# Reshaping an antibody against an oxygenase ferredoxin

The starting design is an antibody Fv that sits mainly on the loops of its target, the ferredoxin subunit of a non-heme iron oxygenase from Actinomycetota. All structures and binding effects here are inferred by computation, not observed in experiments.

Target sequence: MTELTRLCALDDIDPEAGLRVDVGELRIALVRIDDDVYAIGDRCSHADVSLADGEVDVDDCAIECPKHGSLFSLTTGEPLSMPAVRPVPVYSIEVVGPDVMLRPAAADQAPDVPAQESS

Starting design: VH: EVQLVESGAEVKKPGASVKVSCKASGYTSIDASMHWVRQAPGQRLEWMGWIYFKNGFKKYSQKFQDRVTITRDTSASTAYMELSSLRSEDTAIYYCAREQYYEVIIGGELTLISDDYWGQGTLVTVSS VL: QSALTQPASVSGSPGQSITISCTGTSSDIGRYDNVSWFQQHPGKAPKLMLYDVSKRASGVSSRFSGSKSGNTASLTISGLQAEDEADYYCSSLDSGQQTVFGGGTKLTVL

Here is the predicted structure of the unmutated complex.
């Protein structure tokens, strides 16, 4: 209920850079800006590449997909620029001492309804 | 299908400002970006910036960032570009270009298809 | 700010294939798969032909194809027709979320 899962040490994440971590089936991009850490889904919604490898846009609190350059908000997971149009998940984390910890997902945090077909 | 209509041609003196509008009509989506691109006579295309209609997020060309302002009015399906401190070298045709994506299923896979639409261009002449 | 380099002109005969190059740097074409090609006839607005290096825009003939290798993108037009005579511009995303254009290539169909 309040069990935290350790993801990495804060110092494992280079300043203004991303780090991919895998926990169970989750693929998470951790992004550090100053002492703040953001956690979003690591798989770009437009192409199968790692968002953690992208360049961090500090002023807009975003990270770019390294393949096509779409910006994703670190706070909402929404693409800020095309060609990506679908969001990535946002994860709740906290820093406890030297460690970055994943909070357990709330039961209502992720919808399990599949996307509708477009025509 | 989608049509973009820009405001009319303008003649300006150096130091003035110009504001060009671009109204979209037809089937439009908020998942769309509006770009502003200019072309001086006989010259190449030059990108000025873009705005995302959904959320107003925007980026400006480094060359123009101190003089350009791009805005949008979602209820009017209209984007605006204002260029200040005009110089004679700003004489050009100013185009708006709208990029929209559609999701379709092709061969059982979700696929993005891009359409683009361009305004007719707005001639801005800067002369003393 | 850098421009992408295109040949000033290219020519070909009806039915032939031609290729227009677009050379950038490791900060634009070499960095992203975000190359677009535009066709512009005299007095007209540009028209998107290709995006994301090789994807054709809606209604664009399969005679148009695109590719890239390293810092150079290429537009190939097969089966040249008289209406293909136009100016062609490439563009790419550059680092810092800038879009850069090439200088344009005039295609003449002889």
């Amino acid at each position: 209920m309040t069990e935290l899962t350790r993801l990495c040490a804060l110092d494992d994440i280079d300043p203004e850079a991303g780090l991919r971590v895998d926990v169970g089936e989750l693929r998470i991009a951790l992004v550090r800006i100053d002492d703040d850490v953001y956690a979003i889904g690591d798989r770009c919604s437009h192409a199968d590449v790692s968002l953690a490898d992208g360049e961090v846009d500090v002023d807009d609190c975003a990270i770019e997909c390294p393949k096509h350059g779409s910006l994703f908000s670190l706070t909402t997971g929404e693409p800020l620029s095309m060609p990506a149009v679908r969001p990535v998940p946002v994860y709740s984390i906290e820093v406890v001492g030297p460690d970055v910890m994943l909070r357990p997902a709330a039961a209502d945090q992720a919808p399990d309804v599949p996307a509708q077909e477009s025509s | 299908e989608v049509q973009l209509v820009e405001s009319g041609a303008e003649v300006k003196k150096p130091g003035a400002s110009v504001k060009v509008s671009c109204k979209a009509s037809g089937y439009t989506s908020i998942d769309a970006s509006m770009h502003w691109v200019r072309q001086a006579p006989g010259q190449r295309l030059e990108w000025m910036g873009w705005i995302y209609f959904k959320n107003g997020f925007k980026k400006y060309s480094q060359k123009f960032q101190d003089r350009v302002t791009i805005t949008r009015d979602t209820s009017a399906s209209t984007a605006y570009m204002e260029l200040s401190s005009l110089r004679s070298e700003d004489t050009a045709i100013y185009y708006c270009a709208r990029e929209q994506y559609y999701e379709v299923i092709i061969g059982g896979e979700l696929t993005l298809i891009s359409d683009d639409y361009w305004g007719q261009g707005t001639l801005v002449t800067v002369s003393s | 700010q850098s421009a992408l380099t295109q040949p000033a002109s290219v020519s070909g005969s009806p039915g032939q294939s031609i290729t227009i190059s677009c050379t950038g740097t490791s900060s634009d074409i070499g960095r992203y798969d975000n190359v677009s090609w535009f066709q512009q006839h005299p007095g007209k607005a540009p028209k998107l032909m290709l995006y994301d290096v090789s994807k054709r825009a809606s209604g664009v003939s399969s005679r148009f194809s695109g590719s890239k290798s390293g810092n150079t993108a290429s537009l190939t037009i097969s089966g040249l027709q008289a209406e293909d005579e136009a100016d062609y511009y490439c563009s790419s995303l550059d680092s810092g979320q800038q879009t850069v254009f090439g200088g344009g290539t005039k295609l003449t169909v002889l």

H: and L: mark heavy- and light-chain residues, target residues have no prefix, and each chain is numbered sequentially.

Heavy-chain aromatics cover the target's Leu71 and its Leu80 to Pro83 stretch. Around them, salt bridges join H:Lys54 to Glu78, H:Lys59 to Asp57 and Asp60, and H:Glu103 to Arg86. The light chain holds the Lys67 to Gly69 segment, while L:Arg31 pairs with Glu55 and Glu64. Each design is made from and compared with the incumbent, the best so far.

## H:Ser33Ile/L:Lys55Gln/L:Gln97Lys

What do these swaps in three loops do? They are predicted to impair binding severely, and are dropped.

H:Ser33 and L:Lys55 only graze the target, whereas L:Gln97 in CDR-L3 hydrogen-bonds to Glu64 and the Gly69 backbone and rests against Leu71. Lysine may fit that arrangement poorly, but the variant has no reliable pose and no swap can be singled out.

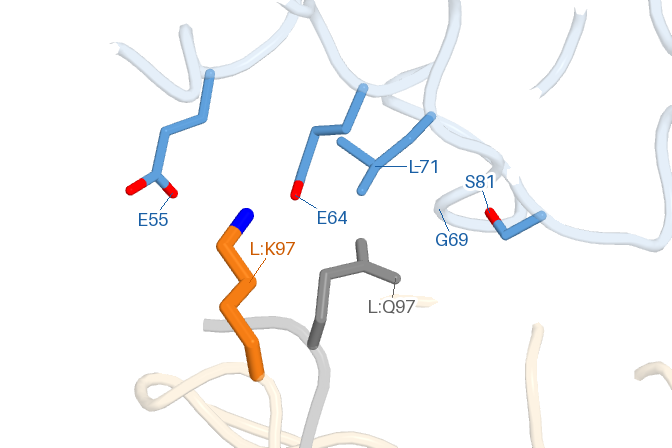
L:Gln97Lys overlaid on the earlier pose near Glu64, Gly69 and Leu71, with the old side chain gray, the new orange and target residues blue. The close-ups each come from a single predicted structure, whose polar contacts are dashed; only those that persist from model to model count as bonds in the text.

## H:Lys54Gln/L:Asp33Gly/L:Leu93Asn

How does replacing two charges and a leucine fare? The modelled interaction gets much weaker, so the incumbent stays.

Beforehand, H:Lys54 pairs with Glu78, L:Asp33 lies against Lys67 with a hydrogen bond between their backbones, and L:Leu93 covers Gly69. Lost charge pairing, a looser CDR-L1 or poorer packing could each contribute, though the variant cannot be placed with confidence.

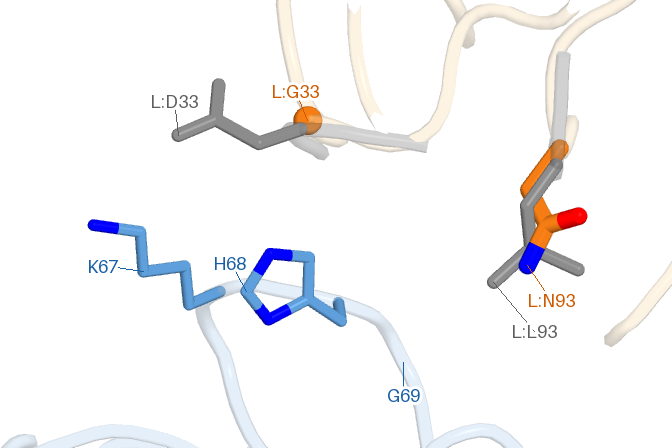
L:Leu93Asn/L:Asp33Gly overlaid on the earlier pose beside Lys67, His68 and Gly69.

## L:Tyr32Gln

What happens when glutamine replaces this CDR-L1 tyrosine? Predicted binding is sharply reduced, and the swap is discarded.

The tyrosine hydrogen-bonds to Glu64 and presses against both Glu64 and Gly69. No dependable pose emerges with glutamine. Since an amide can also form hydrogen bonds, the ring's shape and reach probably matter.

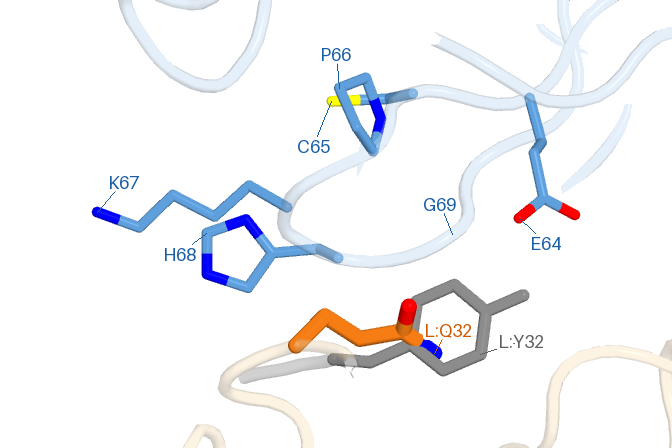
L:Tyr32Gln overlaid on the earlier pose beside Glu64 through Gly69.

## H:Gln100Thr/H:Ile105Leu/L:Gly96Phe

What comes of editing both CDR3 loops? Predicted binding is essentially unchanged, and the incumbent remains.

Either residue at H:100 merely brushes Met82, and the other two positions make no lasting contact before or after. L:Tyr32 gains contact with His68, without evident benefit.

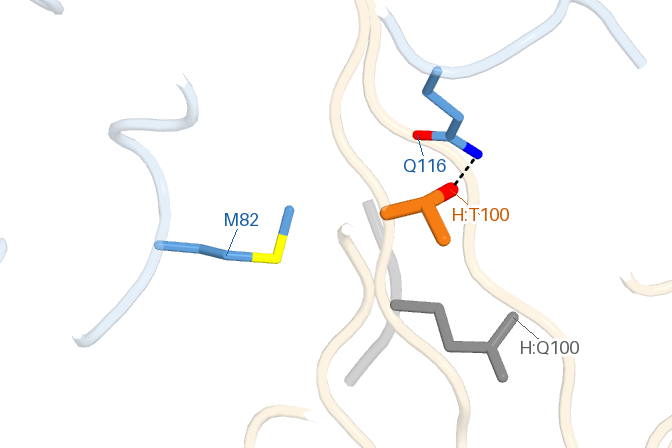
H:Gln100Thr with Met82 and Gln116.

## H:Ala32Leu/H:Trp50Val/H:Leu112His

How does one swap in each heavy-chain CDR play out? The predicted effect is neutral, and none is kept.

H:32 loses a faint touch on Met82, and valine at H:50 gives up tryptophan's contact with Ser81. H:112 trades packing against Val85 for packing and a hydrogen bond with His46. Meanwhile H:Tyr52 picks up Ser81 and bonds to the Met82 backbone, so gains may offset losses.

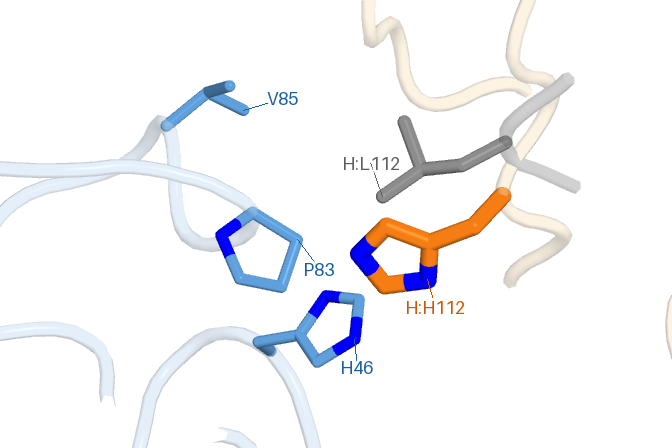
H:Leu112His with His46, Pro83 and Val85.

## L:Ile29Val

What does trimming this CDR-L1 side chain do? The modelled interaction stays about as strong, so isoleucine remains.

Neither residue steadily touches the target. Contacts appear elsewhere, H:Asp31 with Val85 and L:Tyr32 with His68, but bring no apparent advantage.

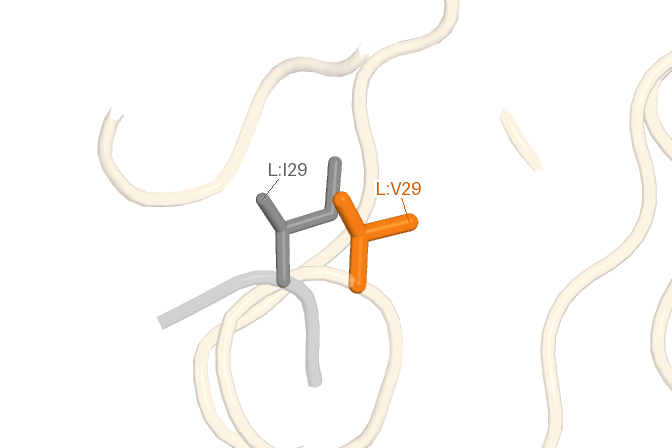
L:Ile29Val, with no target residue near enough to draw.

## H:Asn55Met

How does methionine fare at this CDR-H2 position? Predicted binding is about the same, and the swap is not adopted.

Asparagine skims Pro79 and Leu80, while the longer methionine settles against Glu78 and Leu80. However, H:Lys59 loses its salt bridge to Asp57 and L:Gln97 its hydrogen bond to Glu64, possibly cancelling the added packing.

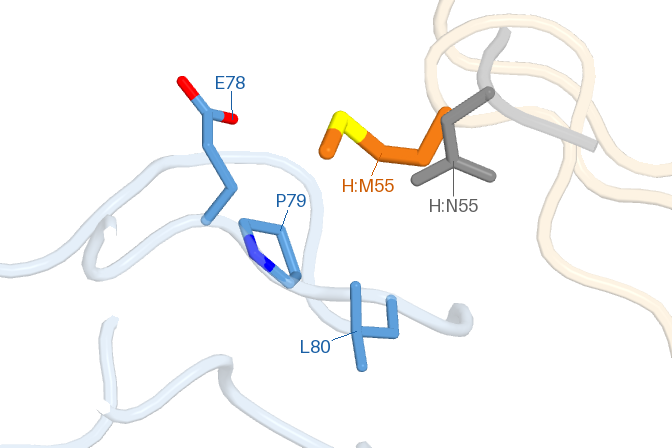
H:Asn55Met with Glu78, Pro79 and Leu80.

## H:Tyr101Leu/H:Glu103Tyr/L:Gln97His

What if three contacting CDR3 residues change together? The design is expected to be a weaker binder and is set aside.

Leucine at H:101 preserves contact with Met82 and Pro83. Tyrosine at H:103 exchanges the Arg86 salt bridge for packing against Val85, and histidine at L:97 keeps Gly69 and Leu71 but loses the Glu64 hydrogen bond. H:Lys54 also parts from Glu78. The lost polar links are a plausible shared cause.

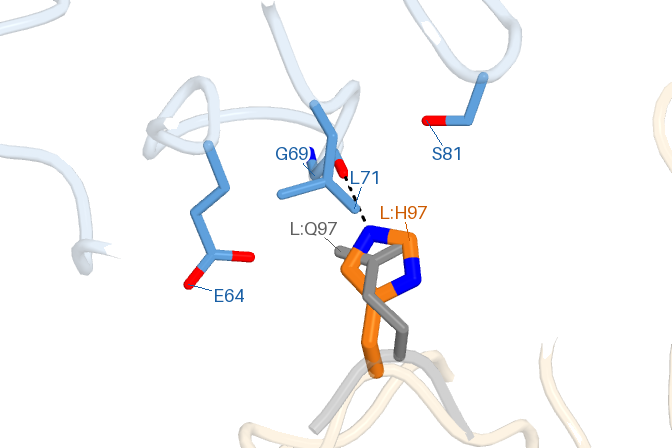
L:Gln97His with Glu64, Gly69 and Leu71.

## H:Asp31Asn/H:Phe57Lys/H:Lys58Thr

What follows from rearranging charge in CDR-H1 and CDR-H2? The predicted effect is strongly negative, leaving the incumbent in place.

H:Asp31 hardly reaches Met82 and H:Lys58 has no stable contact, but H:Phe57 lies against Asp60, Leu71 and Leu80. Putting a charge by those leucines is the likeliest problem, although there is no trustworthy pose to confirm it.

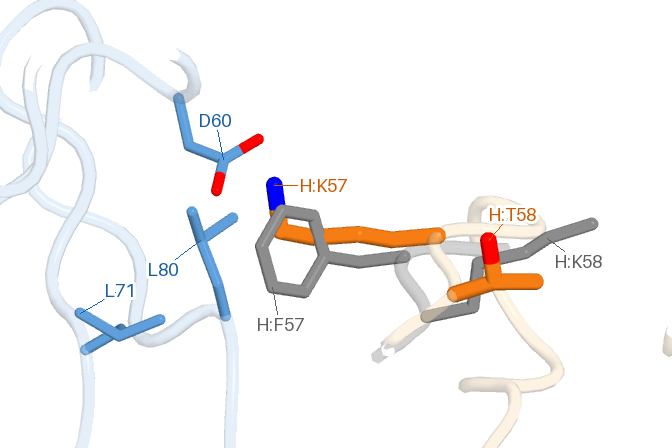
H:Phe57Lys/H:Lys58Thr overlaid on the earlier pose near Asp60, Leu71 and Leu80.

## H:Tyr52Met

What happens when methionine replaces this CDR-H2 tyrosine? The swap is predicted to improve binding, and this design becomes the incumbent.

Tyrosine contacts Leu80 and Met82, whereas methionine contacts Ser81 and Met82. H:Asp31 also reaches Val85, and H:Asn55 hydrogen-bonds to the Pro79 backbone. A flexible, nonpolar side chain may let the heavy chain settle more comfortably on this loop.

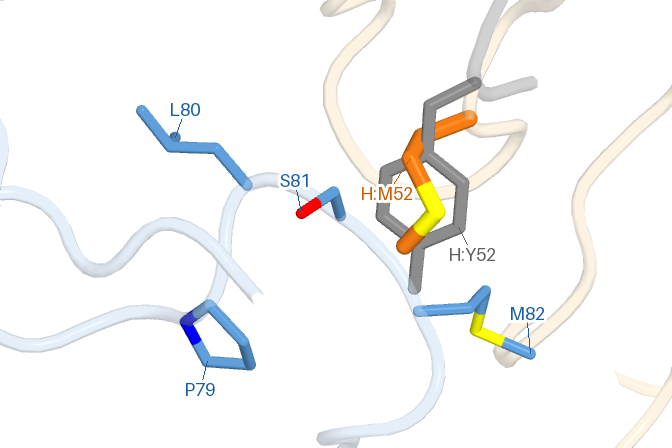
H:Tyr52Met with Pro79 through Met82.

## H:Ser29Asn/H:Phe57Lys/H:Leu112Asp

How does the new incumbent respond to these polar swaps? Predicted binding is reduced, and they are dropped.

H:29 remains out of contact. Lysine at H:57 leaves both leucines and only grazes Asp59, Asp60 and Cys61, while aspartate at H:112 exchanges Val85 for a salt bridge to Arg86. The pose shifts, and H:Met52 loses Met82 while gaining Leu80. The missing phenylalanine may be what unseats it.

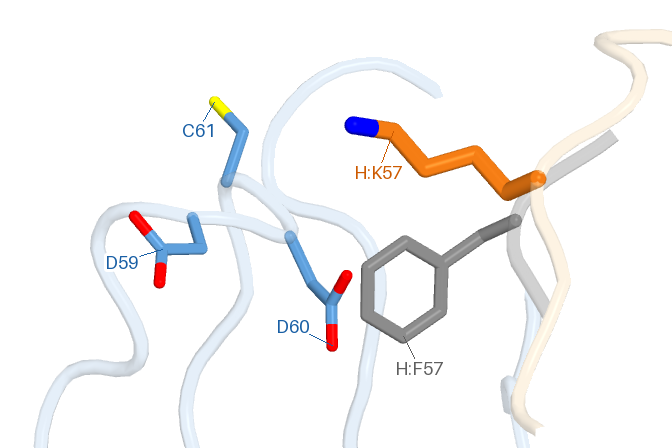
H:Phe57Lys near Asp59, Asp60 and Cys61, with the old binder overlaid on the new pose.

## H:Leu112Asp/H:Ser114Ala/L:Thr99Tyr

What about the same CDR-H3 aspartate with different companions? The modelled interaction gets stronger, and all three swaps join the incumbent.

H:112 gives up Val85 and hydrogen-bonds to His46, a natural partner for a carboxylate. The other two positions have no steady target contact before or after, and H:Asn55 loses its Pro79 bond. The His46 link may help, but histidine also made one in a neutral design, so the credit belongs to the set.

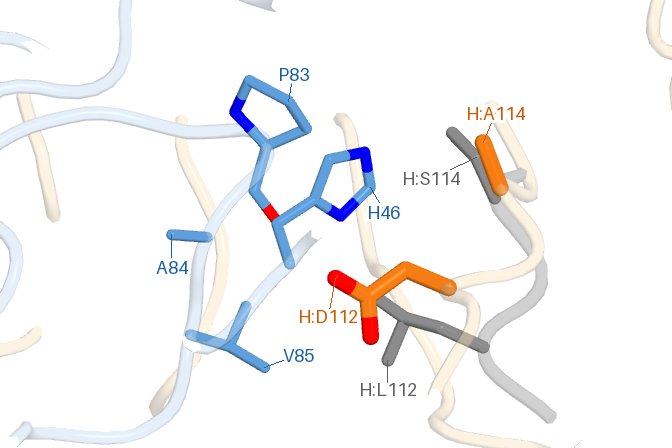
H:Leu112Asp/H:Ser114Ala with His46, Pro83, Ala84 and Val85.

## H:Phe57Lys

What does this swap do alone? The design is expected to be a far weaker binder, so phenylalanine stays.

Lysine keeps Leu80 but loses Asp60 and Leu71. The pose shifts, and despite new contacts with Pro79 and Met82, H:Lys59 loses Asp60, H:Tyr101 loses Met82 and L:Gln97 loses Glu64. The ring appears to anchor the wider interface on a hydrophobic patch, a role lysine fills poorly even with acidic residues nearby.

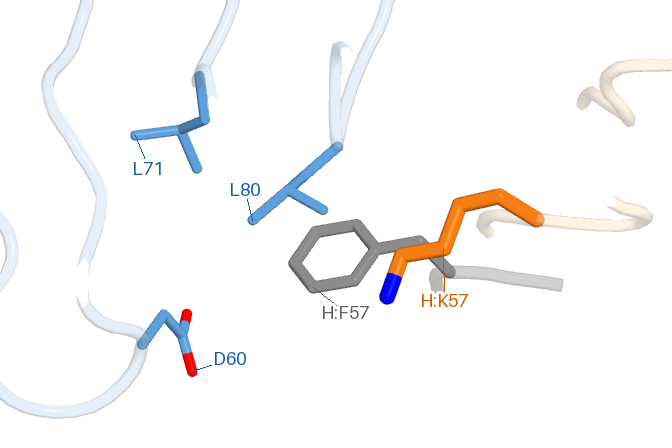
H:Phe57Lys with Asp60, Leu71 and Leu80.

## H:Ile30Thr/H:Phe57Lys/L:Ile29Val

And when two CDR1 swaps accompany that lysine? The predicted effect is negative, and the incumbent holds.

Neither CDR1 position engages the target before or after. Lysine leaves the leucine patch for Glu117 in a shifted pose, where H:Asp31 pairs with Arg86 but H:Tyr101 loses Met82 and Pro83. This again fits an anchoring role for phenylalanine.

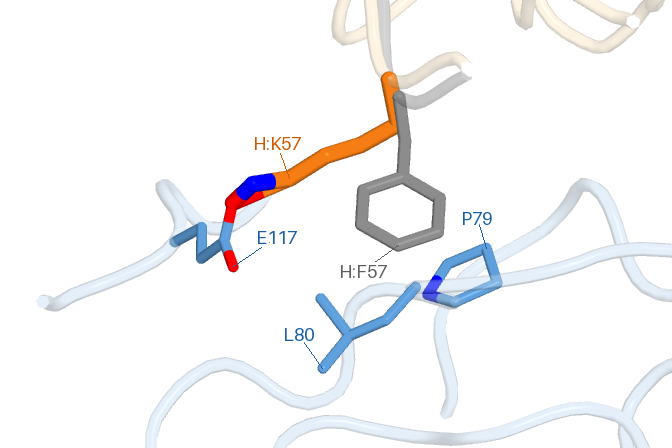
H:Phe57Lys near Pro79, Leu80 and Glu117, with the old binder overlaid on the new pose.

## H:Asp115Glu/L:Asp52Ser/L:Asp94Glu

What results from replacing three aspartates? Predicted binding is improved, and the swaps are kept.

H:115 and L:94 make no steady target contact with either side chain. In CDR-L2, L:Asp52 hydrogen-bonds to His46 and leans on His68, whereas serine only brushes His68. H:Met52 also loses Ser81, and L:Tyr32 loses His68. These contacts do not explain the gain.

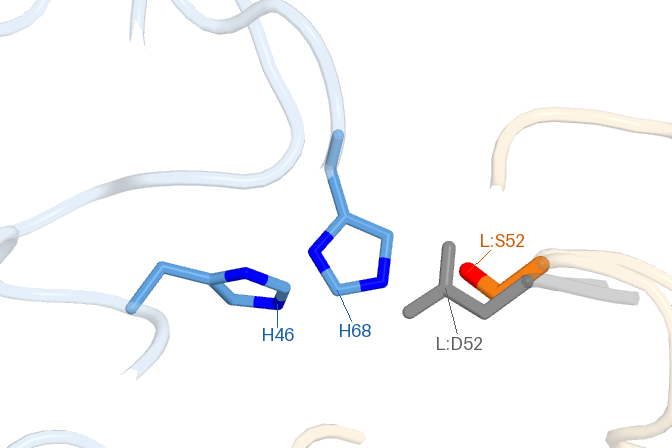
L:Asp52Ser with His46 and His68.

## What does this target want from a binder?

The best design carries H:Tyr52Met/H:Leu112Asp/H:Ser114Ala/H:Asp115Glu and L:Asp52Ser/L:Asp94Glu/L:Thr99Tyr. It is expected to be a much stronger binder than the start, and its interface is modelled with confidence.

Final design: VH: EVQLVESGAEVKKPGASVKVSCKASGYTSIDASMHWVRQAPGQRLEWMGWIMFKNGFKKYSQKFQDRVTITRDTSASTAYMELSSLRSEDTAIYYCAREQYYEVIIGGELTDIAEDYWGQGTLVTVSS VL: QSALTQPASVSGSPGQSITISCTGTSSDIGRYDNVSWFQQHPGKAPKLMLYSVSKRASGVSSRFSGSKSGNTASLTISGLQAEDEADYYCSSLESGQQYVFGGGTKLTVL

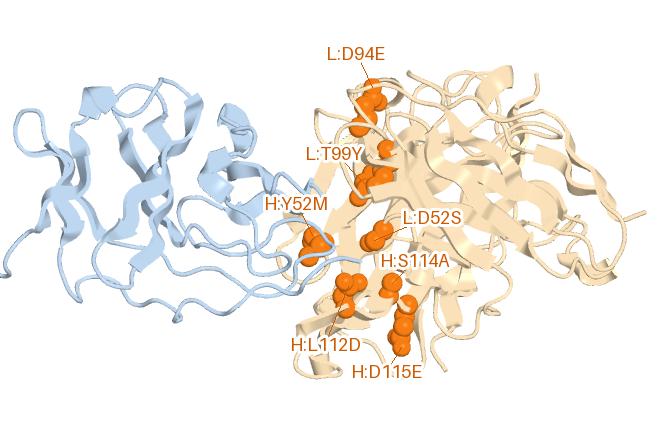
The final complex, with the target pale blue, the binder pale orange and side chains that differ from the start as orange spheres.

The predictions favor a hydrophobic heavy-chain core: phenylalanine at H:57 against Leu71 and Leu80, methionine rather than tyrosine at H:52 against Met82, and a bulky residue such as H:Tyr101 over Met82 and Pro83. On the light chain they favor L:Tyr32 against Glu64 and Gly69, probably supported by the amide of L:Gln97.

Around this core, the favored design keeps complementary charges, with H:Lys54, H:Lys59 and L:Arg31 facing target acids, H:Glu103 facing Arg86 and L:Asp33 facing Lys67. Aspartate at H:112 and serine at L:52 are supported only alongside their companion swaps.

The predictions argue against lysine at H:57, glutamine at L:32 and giving up several polar links at once. They also suggest that extra packing is worth little if it costs salt bridges or hydrogen bonds elsewhere.